Client: My target is an HPr family phosphocarrier protein from Opitutaceae: MKTKIVRVPWPQGLHLLPAATIVRAAQRFRSSIHVRVGSRMSEATSILGLVVLCATLNTEVRIEIQGEDEREALHAVAACFESDPSTRP

The starting binder is a nanobody: DVQLVESGGGLVQPGGSLRLSCAASGRITSSDYMGWFRQAPGKEREFVVAIYGGEAYGDAVSLEGRFTISRDNAKNTVYLQINSLRPEDTAVYYCASDGRVYPSSHGRHRYRAYWGQGTLVTVSS

Computed backbone of the complex, before any changes:
Amino acid sequence: MKTKIVRVPWPQGLHLLPAATIVRAAQRFRSSIHVRVGSRMSEATSILGLVVLCATLNTEVRIEIQGEDEREALHAVAACFESDPSTRP
Amino acid sequence: DVQLVESGGGLVQPGGSLRLSCAASGRITSSDYMGWFRQAPGKEREFVVAIYGGEAYGDAVSLEGRFTISRDNAKNTVYLQINSLRPEDTAVYYCASDGRVYPSSHGRHRYRAYWGQGTLVTVSS
Repeated sequence: MKTKIVRVPWPQGLHLLPAATIVRAAQRFRSSIHVRVGSRMSEATSILGLVVLCATLNTEVRIEIQGEDEREALHAVAACFESDPSTRP
Repeated sequence: DVQLVESGGGLVQPGGSLRLSCAASGRITSSDYMGWFRQAPGKEREFVVAIYGGEAYGDAVSLEGRFTISRDNAKNTVYLQINSLRPEDTAVYYCASDGRVYPSSHGRHRYRAYWGQGTLVTVSS
């Protein structure tokens, strides 16, 4: 099992567009991937589950991954929190 | 496949109310997320509120204030009550659901989002 804390970099928070990016990244892997904000948790493959976390800008998000490809999955999912090149605050 | 059909949109004056409906067909169960998004002219589609397991989810403004989500499991229909309408609420309102898809060759369930066609709400004096 691997975990990593990232911060929400988007001014509008974890809204529909970044949630879709996370889902696309997560669904490529066999590992179980969960995203946690405080006491709330969602599977990273559920776009509505991610959006209902209501994570705002700079909110800490815990990525929790377990499975055969967990190393690669963590890298891919964590990278989603670094890729917002078209939008500025 | 799943079909979501919204209704109840229209032209209202500021301060008015509307009740939007989203009738679902197909393989959506009461255990799936169902919710509402909206898209104002020139803006990205934004989350309003969702219901899962009988509980509503949304930001504090949506849950505290003018937006109330409910579900009628017998009709497989979700409602959005919008009160005290303001001009900034003008948008196309979309119903959405996450539904489980067939297991992949990787043995893990995947989710697929289903969207309705939208219903227009216009708030103007």

How does it sit?

Consultant: Every structure and binding outcome here comes from computation, and none from measurement. Numbering runs sequentially along each chain, without an antibody scheme.

The binder's Y33, F37, F47 and Y57 cover a hydrophobic helix carrying target L48, G49, V51 and V52, while framework R45 and W115 meet target L16. In CDR3, D98 hydrogen-bonds to target S46 and the backbone of I47 and L48, and Y111 lies against target E43, T45 and S46. The binder's H106, R108 and R110 reach the target stretch from Q27 to S31. This design is our first reference, and any improvement replaces it.

Client: Suppose Y33V and D98T go into the binder. What happens to binding?

Consultant: It probably weakens greatly, so the reference stays. Y33 covers target L48, G49 and V52, and D98 bonds to the start of that helix, but the variant has no reliable pose. Either loss could be responsible.

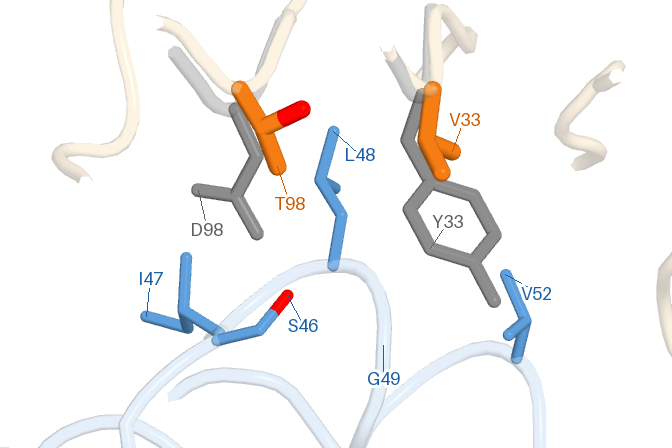
Y33V and D98T overlaid on the reference pose by target S46 to G49 and V52, with old side chains gray, new ones orange and target residues blue. Each close-up shows one of several predicted models, with close polar atoms joined by dashes; the text counts only contacts that most of the models share.

Client: What happens to affinity with Y33K and Y111L?

Consultant: Predicted affinity holds about steady, and neither mutation is kept. K33 still meets target L48 and G49 but misses V52, while L111 retains only target S46. D98 also loses its bond to target I47. Lysine's long carbon chain may partly replace the ring.

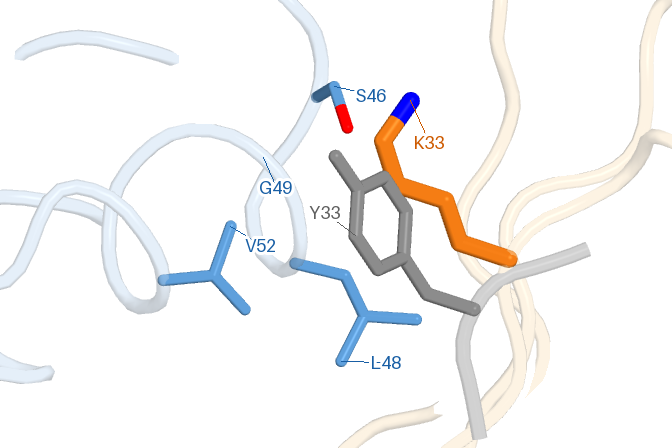
Y33K beside target S46, L48, G49 and V52.

Client: Weaker or stronger with R108K and A113L?

Consultant: Stronger in the model, and this becomes the reference. R108 hydrogen-bonds to the target backbone at F29, whereas K108 does so at A26, F29 and S31. A113 only grazes target I47, while L113 rests against both I47 and L48. Backbone carbonyls suit lysine's charged tip and hydrocarbon suits leucine, so either may contribute.

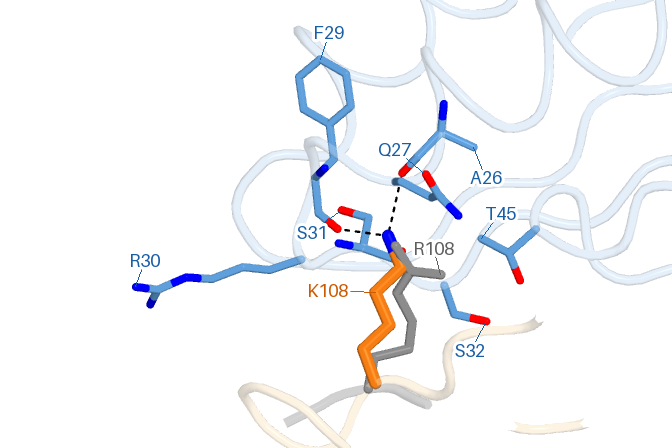
R108K among target A26, F29, R30 and S31.

Client: If Y52R and Y57S are the only differences from the reference, does binding stay the same?

Consultant: No, it is predicted to increase, and both carry forward. In CDR2, position 52 has no lasting contact either way, and S57 meets target V52 as tyrosine does. Framework F47 gains contact with target C54, so the benefit may come from a shift in seating.

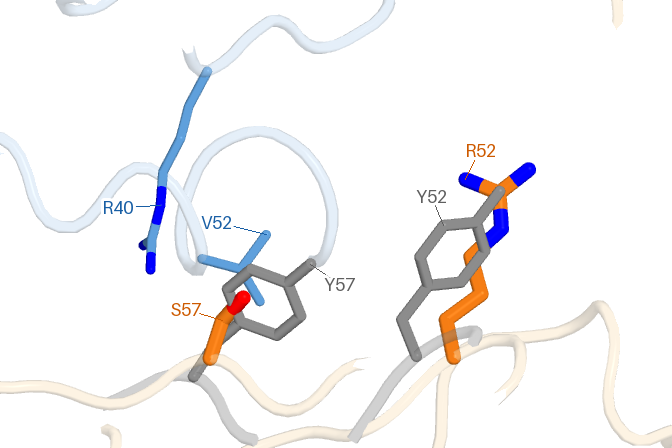
Y57S and Y52R with target R40 and V52.

Client: Is A50R with D59M a gain or a loss?

Consultant: Seemingly a large loss in predicted binding, so both are dropped. In CDR2, A50 just brushes target V52, and D59 target C54. The variant cannot be placed with confidence, perhaps because arginine brings bulk and charge beside the hydrophobic helix.

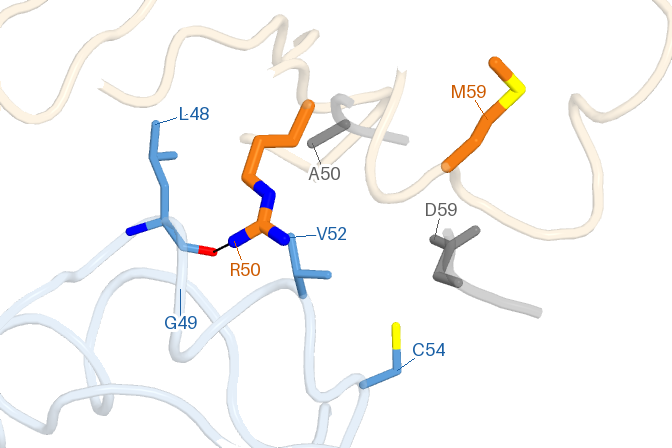
A50R and D59M near target L48, G49, V52 and C54.

Client: Suppose the step is Y33Q with H106D. What follows?

Consultant: Probably little change in binding, and the reference stands. Q33 keeps target L48 and V52 but not G49. D106 gives up histidine's contact with target R30, and D98 loses its bond to the target's L48 backbone. Neither original ring appears indispensable.

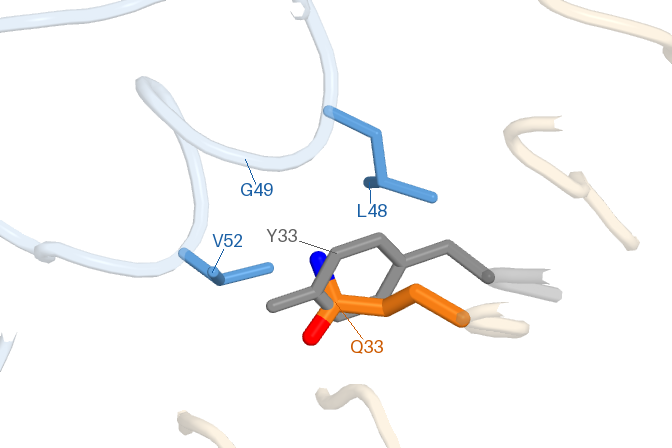
Y33Q against target L48, G49 and V52.

Client: What do G58E and A96V do to affinity?

Consultant: Computed affinity falls, so neither is kept. E58 loses glycine's faint touch on target C54, while V96 presses on target L48, which alanine scarcely reaches. Elsewhere, F37 loses target V51 and H109 its backbone bond to target T45. The added bulk may nudge the helix out of place.

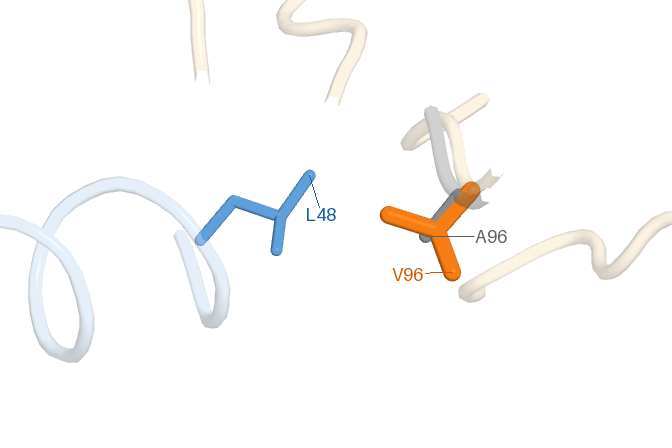
A96V next to target L48.

Client: Weaker or stronger with Y33P and S57K?

Consultant: Much weaker, by prediction, and the reference holds. Of tyrosine's three target partners, P33 keeps only L48. K57 preserves serine's contact with target V52, but F37 and F47 lose target V51 and C54 respectively. Proline may be too short and rigid to cover the helix.

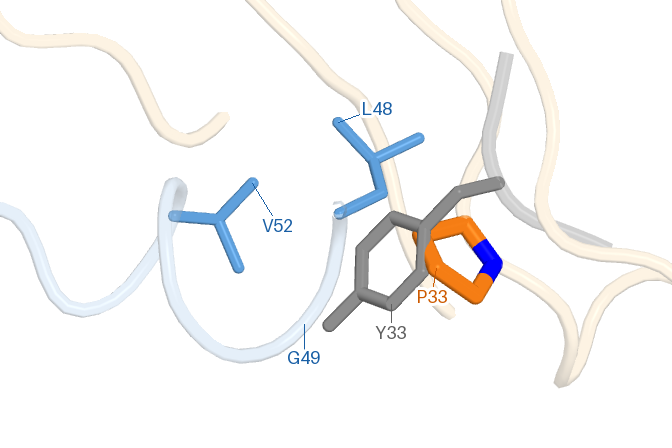
Y33P with target L48, G49 and V52.

Client: With just Y33P, G54D and H109P, does binding stay the same?

Consultant: No, it is expected to drop sharply, so none is kept. P33 again holds only target L48, and position 54 stays out of contact. P109 touches target E43 but forfeits histidine's backbone bond to target T45. Although S57 gains a bond to target R40, F47 loses target C54 and L113 loses target L48. Y33P is the shared suspect, though it is not isolated.

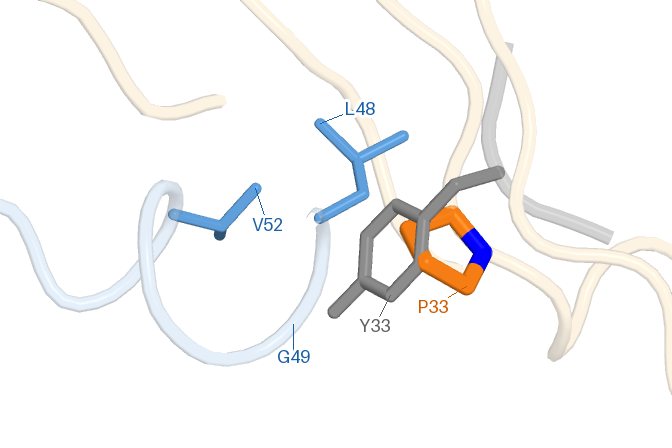
Y33P in the triple variant, by target L48, G49 and V52.

Client: Are S31N, E55V and A56I a gain or a loss?

Consultant: Seemingly a gain in modelled binding, and all three join the reference. None of these binder positions, 31 in CDR1 or 55 and 56 in CDR2, touches the target consistently before or after. The contacts do not explain this result.

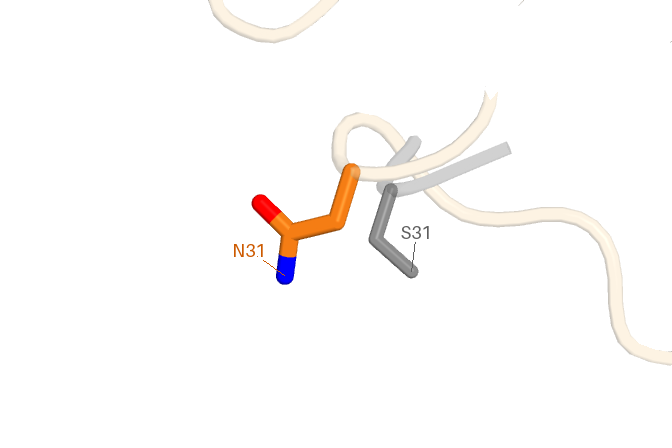
The binder's S31N, with no target residue near enough to draw.

Client: Suppose S57A, D98E and H106S go in. How does binding respond?

Consultant: Probably very little, and the reference is unchanged. E98 keeps aspartate's bonds to target S46 and the L48 backbone, and adds one to the I47 backbone. A57 retains target V52 and gains a backbone bond to target R40, while S106 lets go of target R30. Either acid seems to suit the helix start, where backbone NH groups typically need partners.

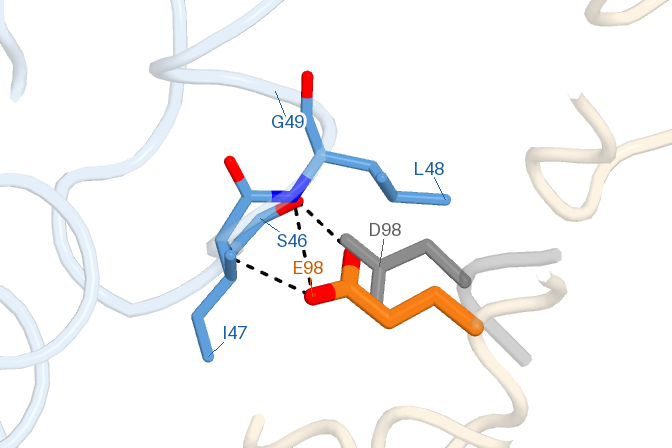
D98E at target S46, I47, L48 and G49.

Client: What happens to affinity with D98W, Y111S and L113W?

Consultant: Predicted affinity falls steeply, and all are discarded. No trustworthy pose emerges. The step removes the acid at the helix start and the tyrosine that, in this reference, hydrogen-bonds to target E43. Two tryptophans may also crowd target I47 and L48, where leucine fits.

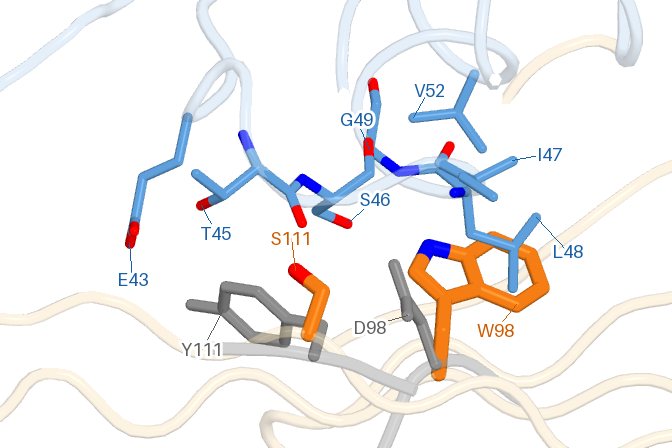
D98W and Y111S overlaid on the reference pose, near target E43 and T45 to G49.

Client: Weaker or stronger with A50W, A96L and L113M?

Consultant: Far weaker in the prediction, so the reference stays. The two alanines lightly touch target V52 and L48, and L113 lies on target I47 and L48. The new contacts are too uncertain to read, but enlarging both alanines plausibly leaves the helix too little room.

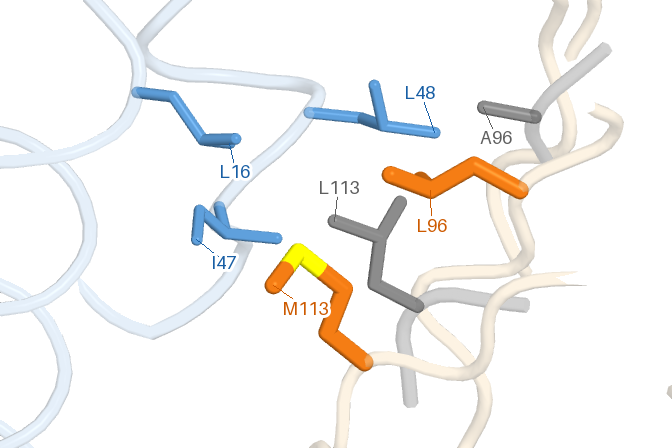
L113M and A96L around target L16, I47 and L48.

Client: If only D98I and Y111T differ, is binding unchanged?

Consultant: No, computed binding decreases greatly, and neither is adopted. The variant finds no dependable placement. Isoleucine cannot make aspartate's hydrogen bonds to target S46 and L48, and threonine is probably too short to span target E43, T45 and S46.

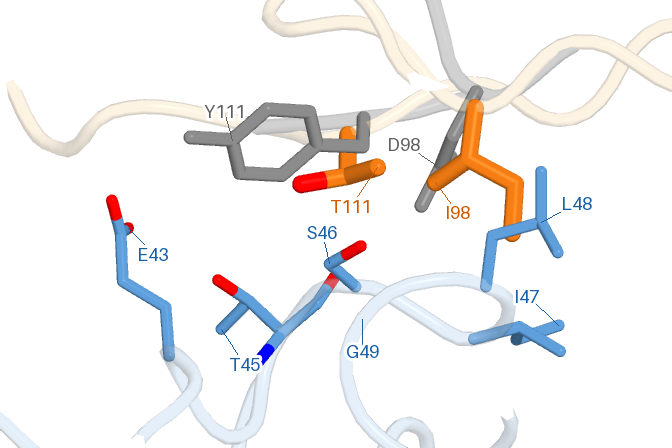
D98I and Y111T overlaid on the reference pose, with target E43 and T45 to G49.

Client: Do S57M, A96Y and H106W amount to a gain or a loss?

Consultant: A heavy predicted loss, so none carries forward. M57 keeps target V52, W106 loses target R30, and Y96 reaches further than alanine, onto target I47 and L48. Target L48 now meets the binder's F47 and A50 and loses its packing with D98, while F37 and F47 part from target V51 and C54. This suggests a displaced helix.

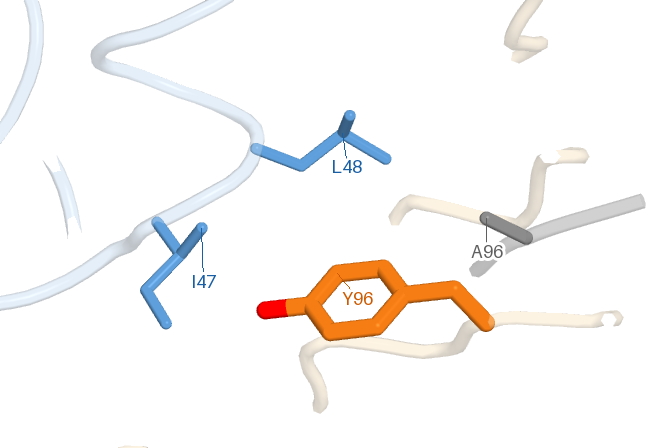
A96Y beside target I47 and L48.

Client: Suppose Y33G, G58K and L113R are introduced. What then?

Consultant: Binding likely weakens severely, and the reference remains. The pose is unresolved, but glycine at 33 has no side chain to cover the helix, and R113 would put charge by target I47 and L48. K58 also adds bulk where glycine skims target C54.

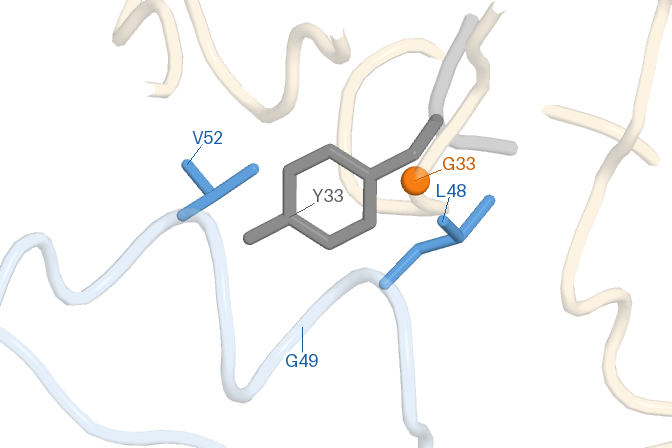
Y33G near target L48, G49 and V52.

Client: How does affinity respond to A50F, H109Q and Y111N?

Consultant: It falls a long way in the model, so these are set aside. F50 leans on target L48 instead of brushing V52. Q109 loses target E43 and T45, and N111 loses target E43 and hardly reaches T45 and S46. R110 gains a bond to target Q27, but K108 loses its bond to target A26. A looser CDR3 grip may be part of the cost.

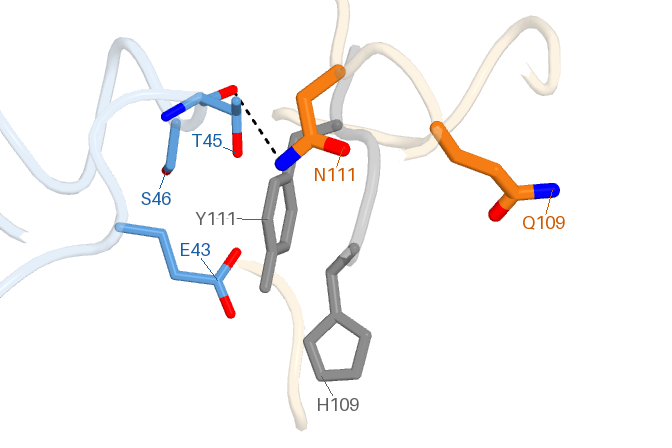
Y111N and H109Q by target E43, T45 and S46.

Client: Weaker or stronger with S57G, A96D and D98T?

Consultant: Predicted to be far weaker, leaving the reference in place. Without a credible pose, the reasons are inferences: G57 has less to offer target V52, D96 puts charge near target L48, and T98 lacks the carboxylate that engages the helix start.

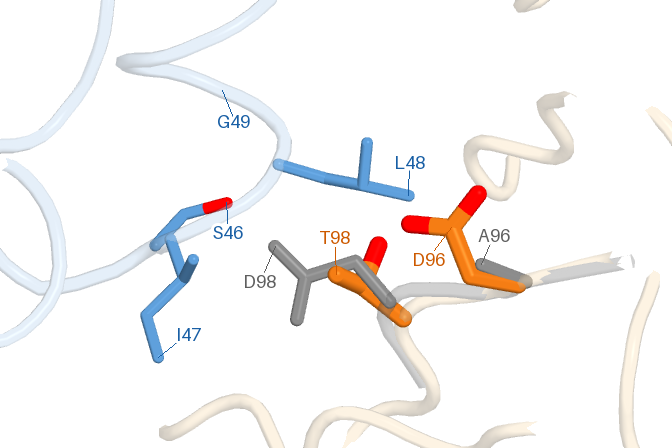
D98T and A96D overlaid on the reference pose, at target S46 to G49.

Client: With A96W and Y111N as the only mutations, does binding hold?

Consultant: No, a large decrease is expected, and neither is kept. W96 meets target L16, whereas alanine grazes target L48. N111 retains target T45 and S46 but loses E43. R100 gains a salt bridge to target E43, yet F47, K108 and H109 lose target C54, A26 and E43 respectively. Both crowding and the missing ring may matter.

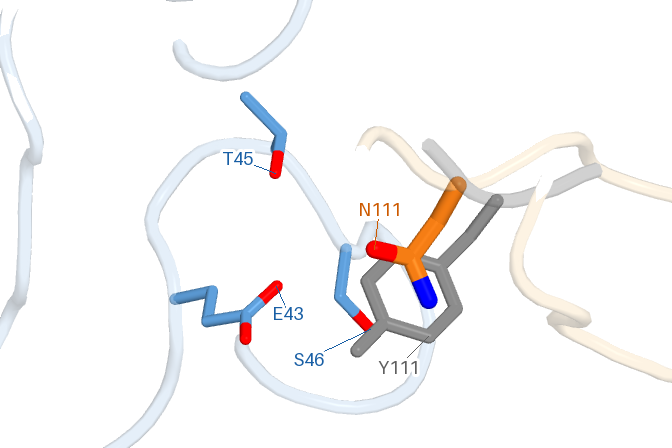
Y111N with target E43, T45 and S46.

Client: Which design is best overall?

Consultant: The one carrying S31N, Y52R, E55V, A56I, Y57S, R108K and A113L. It has a confidently modelled interface and is predicted to bind far better than the start: DVQLVESGGGLVQPGGSLRLSCAASGRITSNDYMGWFRQAPGKEREFVVAIRGGVISGDAVSLEGRFTISRDNAKNTVYLQINSLRPEDTAVYYCASDGRVYPSSHGKHRYRLYWGQGTLVTVSS

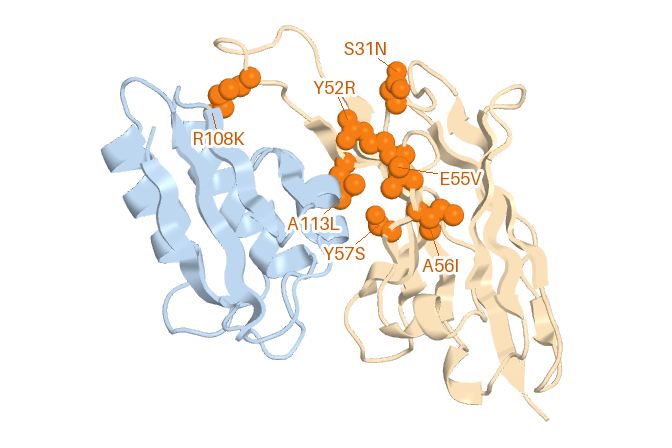
The final complex, with target pale blue, binder pale orange and mutated side chains as orange spheres.

Client: What does this target want from a binder?

Consultant: The predictions favor hydrophobic cover for target L16 and the I47 to V52 helix, supplied by the binder's Y33, F37, F47, L113 and W115. Lysine or glutamine seems tolerable at 33, while variants with valine, proline or glycine there fare badly.

They also favor an acid at binder position 98 for the helix start, lysine at 108 for the target backbone around F29, and a large side chain at 111, where tyrosine reaches target E43 and leucine is tolerated. H106 looks replaceable.

Keep binder positions 50 and 96 small, and avoid short polar residues at 111, since every such variant is predicted to bind worse, even when it adds contacts. Because the mutations come in groups, each of these single-position preferences remains an inference.